Designing a minibinder against a bacterial cupin

The target is a bacterial cupin type-2 domain-containing protein, or possibly one domain of it: MIRCVRLLTGADQQSHVQIGRLDLSPGRNDDLVSAAMASTRVTAEETATGGTLAWHTAPVRQLVVTLAGTLVFTTRDGEEFTLAPGDVLLAEDTAGSGHQWRLVDDDPWRRLYIVLADGAEVPFLAD

The starting design is a 70-residue helical minibinder: QPPNFSEAERRRRTRELLDSIEPVIRHYYRANGGDVEAARASFRRLVRGNGADEDLVMAKADRVIAELER

A model of the two together, with the target as the first chain:
């Protein structure tokens, strides 16, 4: 299983959270595979321990793949979730009140940003 | 449509955004591959989404953006 958290902007212009996973099914041999996700750019970033970022929206519709570090995210409505190594964030709250985060362990936050192509389908399953 | 909250909450959110302009703009700037106009657009949507004083916040944001391009 690959844990995936979805952030999206509701009709109330607030960021909302859906906890879930990527939809994986038998592909070949013993492997489990998702449907392909069309993307345009991948970048990597590292933030030193103690890092935070104040209220912001997702700049673009993207996946954020955590490789190291543990993050706490919060929304204006008080929803909260963590991202840990191996977790995926589907960041779709490109407008509205946004979210903020803080790094809560001694490791730096190492992650990949994967910008999704316009209209890309993401195989997300809500819990 | 703009958030529905008190004037005191609007002032609080305006102050919050004023105090965080640079790190948030830098985040948008990097995420948009150095596209200043896209970063500015993302920040403006955030300001509107928080119901902040758009004229005041964007005036300061534009000064920060000018510093980034030096």
């Amino acid at each position: 299983m690959i844990r995936c958290v979805r952030l999206l902007t509701g009709a109330d212009q607030q960021s909302h959270v859906q906890i879930g996973r990527l939809d994986l099914s038998p592909g070949r041999n013993d492997d489990l595979v998702s449907a392909a996700m069309a993307s345009t750019r991948v970048t990597a970033e590292e933030t030193a321990t103690g890092g935070t970022l104040a209220w912001h929206t997702a700049p673009v519709r993207q996946l954020v793949v955590t490789l190291a570090g543990t993050l706490v995210f919060t929304t204006r409505d008080g929803e909260e979730f963590t991202l840990a190594p191996g977790d995926v964030l589907l960041a779709e709250d490109t407008a509205g009140s946004g979210h903020q985060w803080r790094l809560v362990d001694d490791d730096p936050w190492r992650r990949l940003y994967i910008v999704l192509a316009d209209g890309a389908e993401v195989p997300f399953l809500a819990d | 449509q703009p958030p529905n909250f008190s004037e005191a909450e609007r002032r609080r959110r305006t102050r919050e955004l004023l105090d965080s302009i640079e790190p948030v703009i830098r985040h948008y700037y990097r995420a948009n591959g150095g596209d200043v106009e896209a970063a500015r657009a993302s920040f403006r949507r955030l300001v509107r989404g928080n119901g902040a004083d758009e004229d005041l916040v964007m005036a300061k944001a534009d000064r920060v953006i000018a510093e980034l391009e030096r």

The site on the target consists mostly of loop residues (L53, A54, W55, H56, T57, P59, V60, R76, T94, G96 and S97), with R41 and Y113 coming from strands. All structures here are model-generated, and every effect on binding is predicted from them, not measured.

Each trial makes substitutions in the baseline, the best design so far, which at first is the starting design. Residues belong to the binder unless they are called the target's.

1. Should the variant with G33->E and V36->S be considered a downgrade from the baseline? No, it is a predicted upgrade. G33, in a loop, only grazes the target's R41, whereas glutamate lies against that arginine and forms a salt bridge with it. Position 36, in helix 2, has no steady target contact before or after. The new charge pair is the likelier cause, though the two substitutions are not tested separately. Both are carried forward.

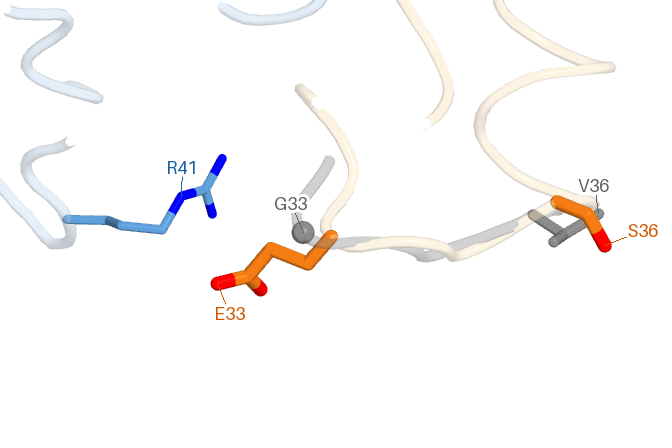
G33->E and V36->S are shown with the target's R41, with old side chains in gray, new ones in orange and the target residue in blue. Each close-up shows one of several predicted models, with close polar atoms joined by dashes; a bond that most other predictions lack is treated as absent in the text.

2. Rank E16->V with L46->A against the baseline: which binds more strongly? The baseline is predicted to, by a wide margin. In the baseline, E16 on helix 1 forms a salt bridge with the target's R76, and L46 on helix 2 rests against the target's W55 and H56. The variant cannot be placed reliably on the target, plausibly because it gives up a charge pair and a hydrophobic contact at once.

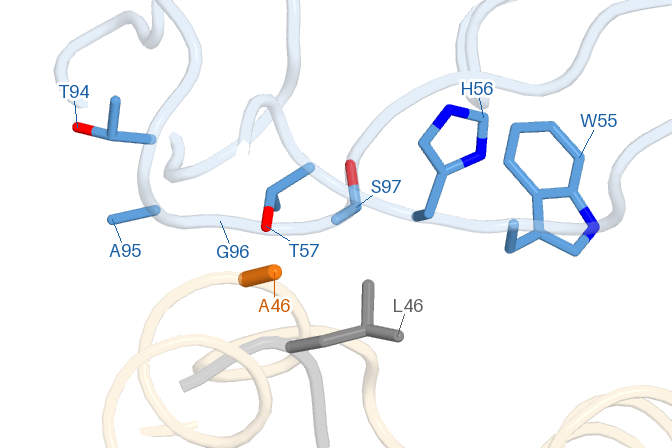
L46->A is shown near the target's W55, H56 and T57, with the variant laid onto the earlier design's pose.

3. Would L17->Y with N50->L tighten or loosen the grip on the target? Loosen it greatly, by prediction. L17, in helix 1, only brushes the target's W55, but N50, in helix 2, hydrogen-bonds to the target's R76 and S97 backbone. No dependable binding position emerges for the variant. Leucine's side chain cannot make those bonds, which may explain the loss, although the bulkier tyrosine could also contribute.

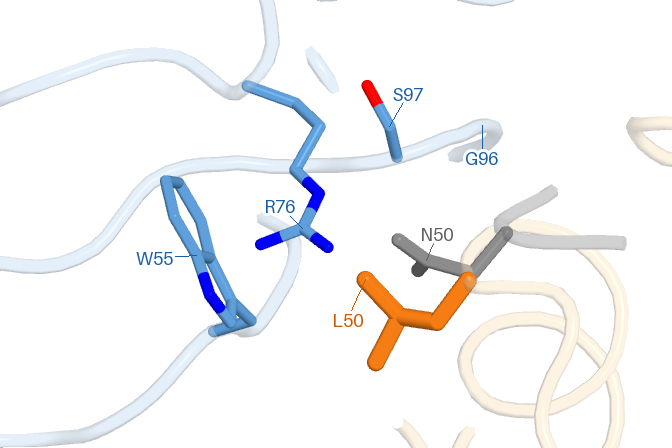
N50->L is shown among the target's W55, R76, G96 and S97.

4. Is the variant with E16->Q and N50->E worth synthesizing for tighter binding? No, it is expected to bind far worse. Both original residues engage the target's R76, and the variant's placement is too uncertain to read contacts from. Glutamine removes the charge at 16, while glutamate removes the side-chain hydrogen-bond donor at 50. Moving the acid from one position to the other apparently cannot replace the original arrangement.

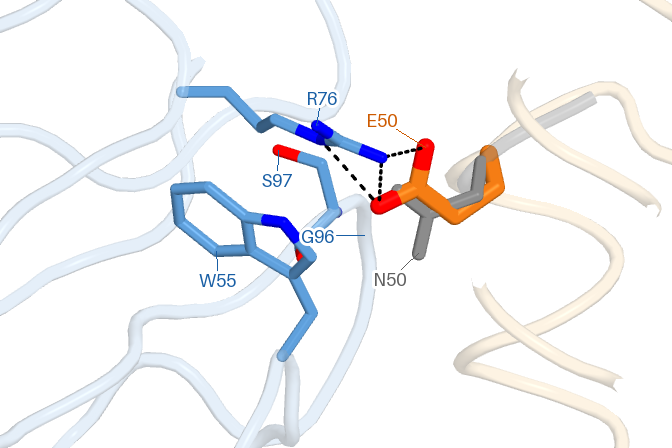
N50->E is shown with the target's W55, R76, G96 and S97.

5. Gain, loss or no change from R13->Q with H27->L, both in helix 1? A large predicted loss. R13 lies against the target's R76 despite their like charges, and glutamine replaces that contact with a hydrogen bond. Leucine at 27 keeps histidine's contact with the target's L53 and adds the target's H56, which V24 now meets too. These changes look harmless or helpful, so the contacts do not explain the result.

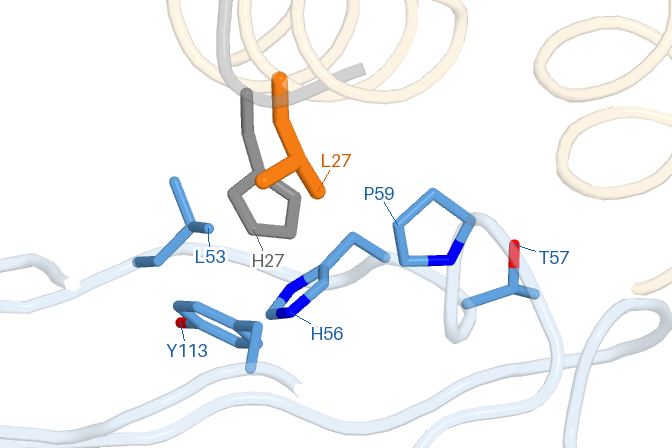
H27->L is shown with the target's L53, H56, T57, P59 and Y113.

6. Is the variant with Y28->F and E33->A a downgrade from the baseline? Yes, a predicted downgrade. Phenylalanine at 28, in helix 1, still sits against the target's P59, but without the hydroxyl it loses tyrosine's hydrogen bonds to the side chain and backbone of the target's T57. Alanine at 33 gives up the salt bridge with the target's R41. Either loss could be responsible, and a new contact between H27 and the target's H56 does not make up the difference.

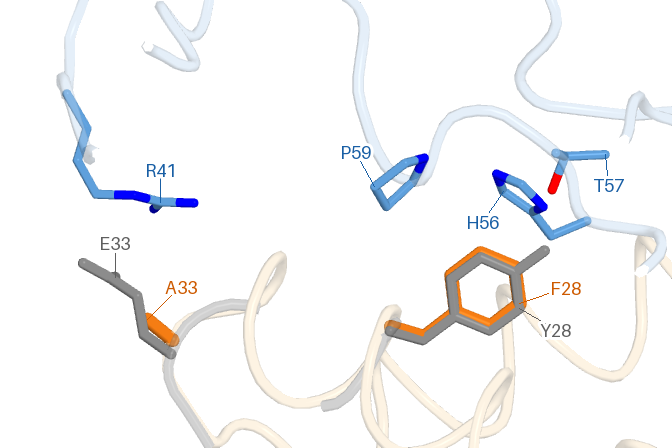
Y28->F and E33->A are shown with the target's R41, H56, T57 and P59.

7. Which binds more strongly, the baseline or the variant with Q1->A and R13->K? The baseline, according to the prediction. Q1, at the binder's N-terminus, loses only a glancing contact with the target's A11 and D12. Lysine at 13 keeps the positive charge but scarcely reaches the target's R76. This suggests that arginine's flat guanidinium group, which can stack on another arginine, matters more here than its charge.

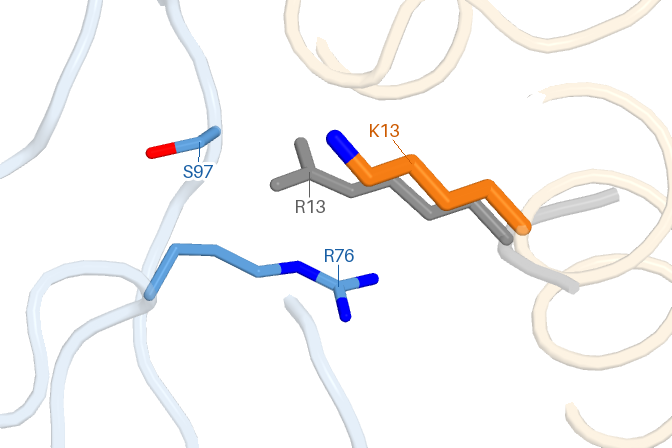
R13->K is shown beside the target's R76 and S97.

8. Would R13->W with Y28->F tighten or loosen the grip? The modelled grip is much looser. The variant has no trustworthy position on the target, so its contacts are unknown. It lacks both the arginine that lies on the target's R76 and the hydroxyl that bonds to the target's T57. Y28->F also appears in the milder loss of trial 6, hinting that tryptophan is a poor stand-in at 13 despite being flat.

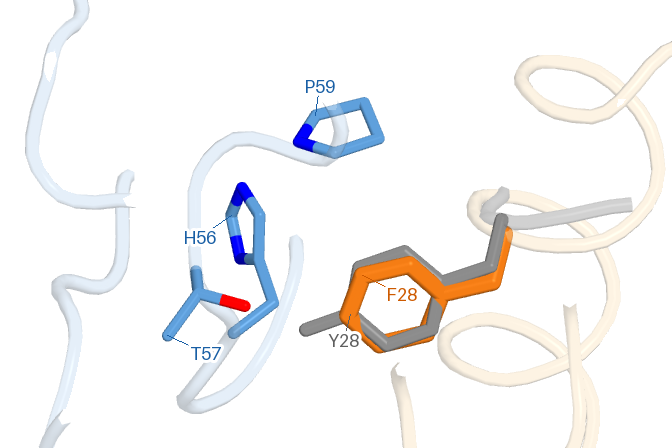
Y28->F is shown with the target's H56, T57 and P59.

9. If the goal is tighter binding, is R13->E with L46->H worth making? No, predicted binding is far worse. Glutamate might seem a natural partner for the target's R76, yet no reliable complex emerges. It removes R13's packing on that arginine, while histidine puts a polar ring where leucine meets the target's W55 and H56. Either change could outweigh any new charge attraction.

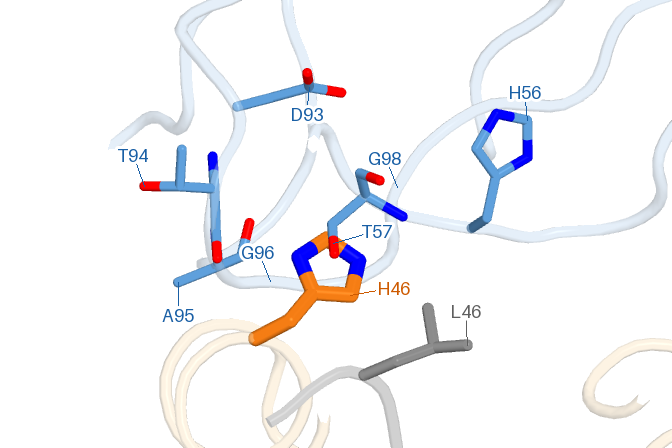
L46->H is shown near the target's H56, T57, T94 and G96, with the variant laid onto the earlier design's pose.

10. Gain, loss or no change from S20->H with A31->I, both in helix 1? A large computed loss. Histidine at 20 settles against the target's A54, which serine hardly meets. Isoleucine at 31 keeps the contact with the target's P59, but the hydrogen bond from the binder's backbone to the target's R41 disappears. Extra bulk at either position may keep the helix from seating closely.

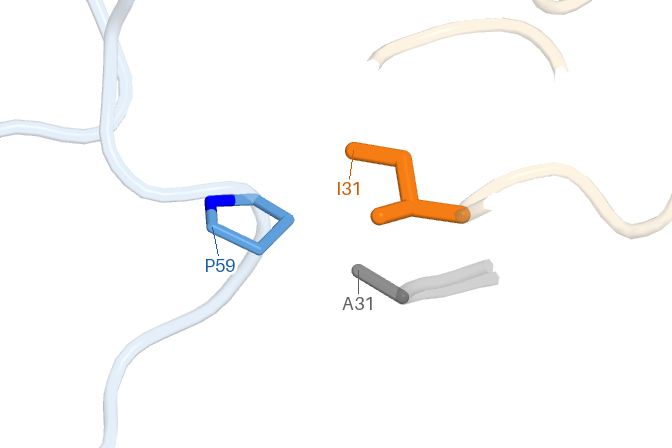
A31->I is shown next to the target's P59.

11. Should P23->G with E37->P count as a downgrade? Yes, the prediction is a downgrade. Position 23, in helix 1, skims the target's L53 either way, and position 37, in helix 2, has no steady contact. The changes appear elsewhere: V24 gains contact with the target's A54, and H27 with the target's H56 and T57 backbone, while E33 stops packing against the target's R41. Glycine and proline both alter backbone flexibility, so an indirect effect through the binder's shape is possible.

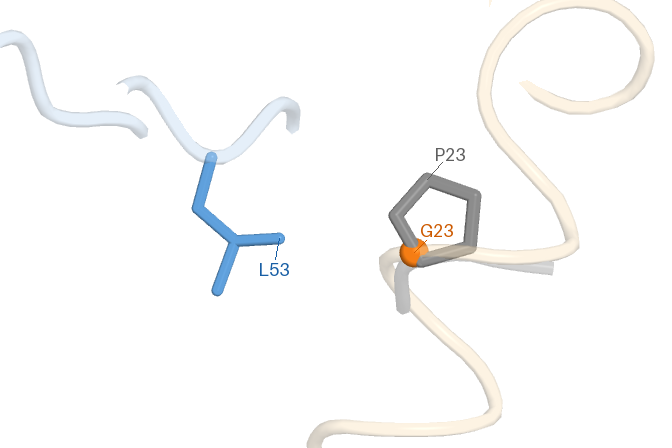
P23->G is shown beside the target's L53.

12. Rank E16->W with S42->N against the baseline: which binds more strongly? The baseline is predicted to be far stronger. Tryptophan lies against the target's R76 but cannot form glutamate's salt bridge. In helix 2, asparagine at 42 turns serine's faint contact into packing on the target's P59 and a hydrogen bond to its backbone. The lost charge pair is the likelier culprit, in keeping with trials 2 and 4.

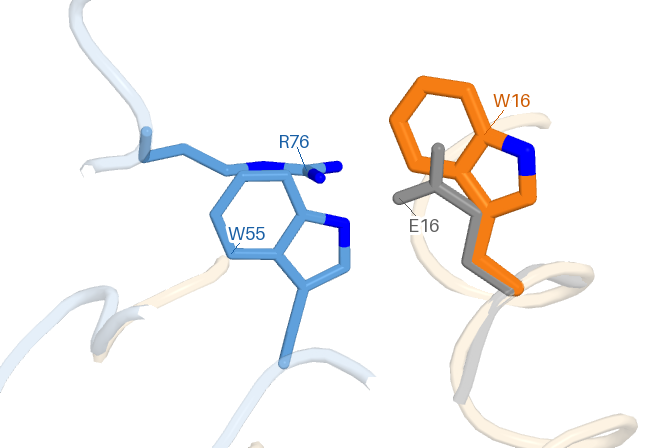
E16->W is shown with the target's W55 and R76.

13. Would H27->F with R63->E tighten or loosen the grip? Likely neither, as predicted binding is about the same. Phenylalanine keeps histidine's contact with the target's L53 and extends to the target's H56 and P59. Position 63, in helix 3, has no steady contact either way. An aromatic replacement thus seems tolerated at 27, though broader contact brings no evident gain. The baseline stays as it is.

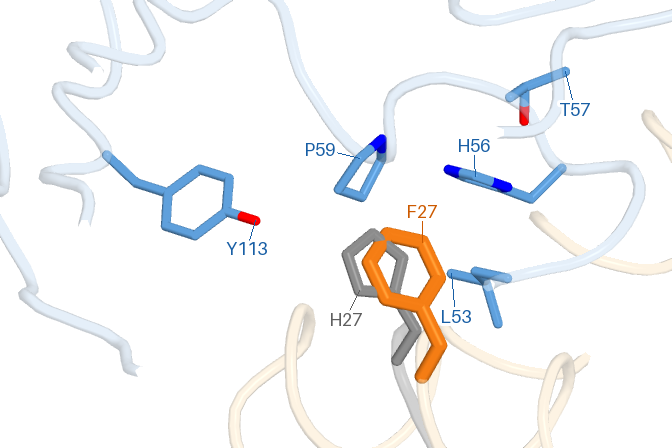
H27->F is shown with the target's L53, H56, T57, P59 and Y113.

14. Is the variant with E16->D and N32->E worth synthesizing for tighter binding? No, it is predicted to bind worse. Aspartate keeps the salt bridge with the target's R76 and also meets the target's W55, while H27 gains contacts with the target's H56 and T57. At the end of helix 1, glutamate loses N32's light touch on the target's P59 and V60. The contacts give no clear explanation, though a shorter reach at 16 or a charge near that nonpolar patch could be costly.

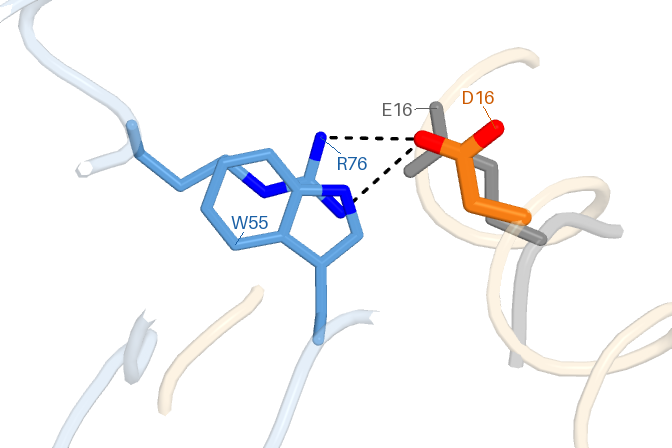
E16->D is shown with the target's W55 and R76.

15. Gain, loss or no change from P3->D with N50->M? A predicted loss. Position 3, in the N-terminal loop, gives up a marginal contact with the target's D12. Methionine at 50 fits against the target's W55, R76 and S97, but makes none of asparagine's hydrogen bonds. Together with trials 3 and 4, this suggests that the spot suits a small neutral amide better than a hydrophobic or acidic side chain.

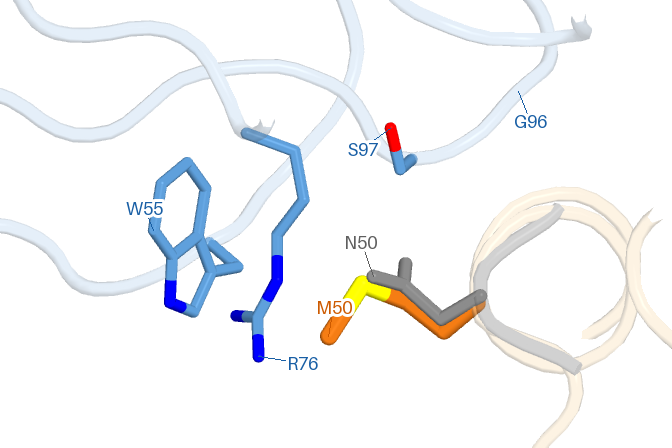
N50->M is shown among the target's W55, R76, G96 and S97.

16. Is the variant with N32->L and G49->A a downgrade from the baseline? No, it is a predicted upgrade. Leucine at 32 rests firmly on the target's P59, which asparagine only brushes. In helix 2, alanine at 49 turns glycine's fleeting contacts into packing against the target's G96. Both add nonpolar contact and both favor a helix more than the residues they replace, so either or both may supply the gain. Both are carried forward.

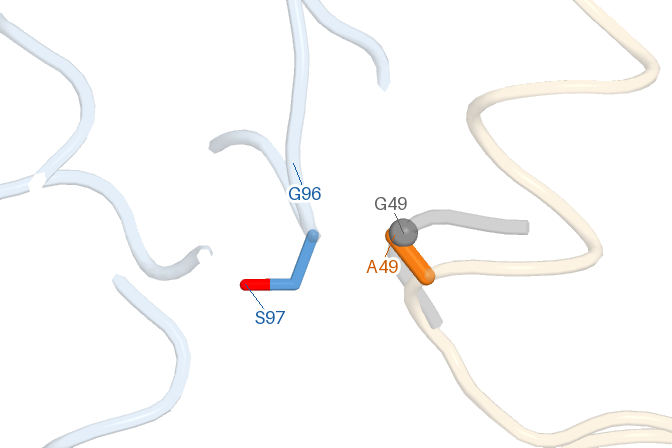
G49->A is shown beside the target's G96 and S97.

17. Which binds more strongly, the new baseline or its variant with E16->V and V24->D? The baseline, by a large predicted margin. The variant finds no convincing position on the target. Valine again removes the salt bridge with the target's R76. V24, in helix 1, sits loosely over the target's L53, A54, W55 and H56, and aspartate there probably brings a charge against a largely nonpolar surface.

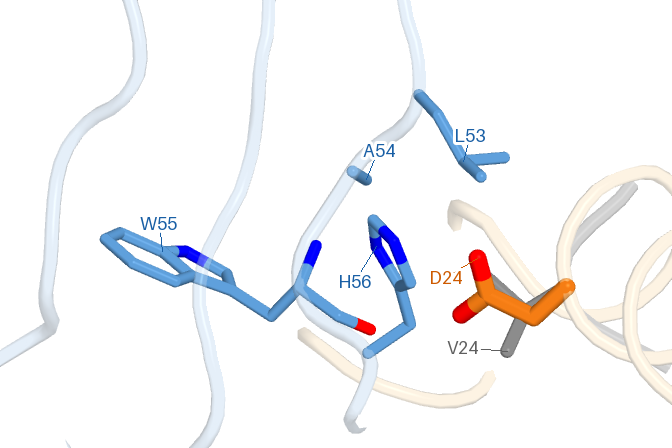
V24->D is shown with the target's L53, A54, W55 and H56.

The best design overall comes from trial 16. It carries G33->E, V36->S, N32->L and G49->A, has a confidently modelled interface, and is predicted to bind far better than the starting design.

Its sequence is: QPPNFSEAERRRRTRELLDSIEPVIRHYYRALEGDSEAARASFRRLVRANGADEDLVMAKADRVIAELER

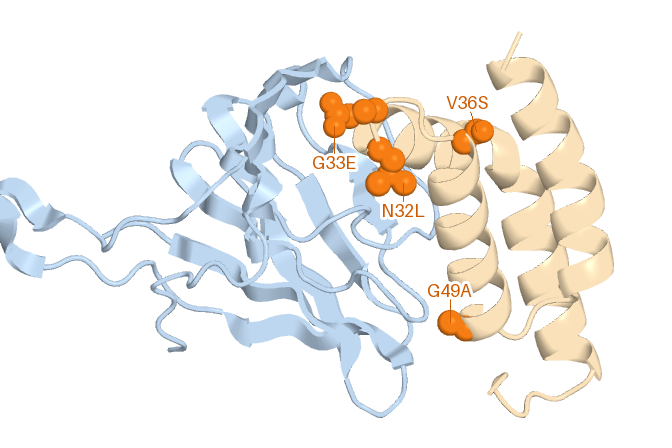
The whole final complex is shown with the target in pale blue, the binder in pale orange and the side chains that differ from the start as orange spheres.

What does this target want from a binder? Every trial pairs two substitutions, so preferences at single positions are inferences. Around the target's R76, the predictions favor glutamate at 16 for a salt bridge, arginine at 13 for packing, and asparagine at 50 for hydrogen bonds that also reach the target's S97. At the target's R41, they favor glutamate at 33 and a small alanine at 31, whose backbone accepts a hydrogen bond.

Along the target's loop from L53 to P59, the predictions favor leucine at 46 and 32, tyrosine at 28 with its hydroxyl on the target's T57, and a ring at 27, either histidine or phenylalanine. Alanine at 49 adds a close fit against the target's G96. They disfavor designs that replace R13, E16 or N50, remove the hydroxyl of Y28, make position 46 small or polar, enlarge 20 and 31 together, put acids at 24 or 32, or combine glycine at 23 with proline at 37. The predicted gains come where weakly engaged positions acquire a complementary side chain while the main polar contacts stay in place.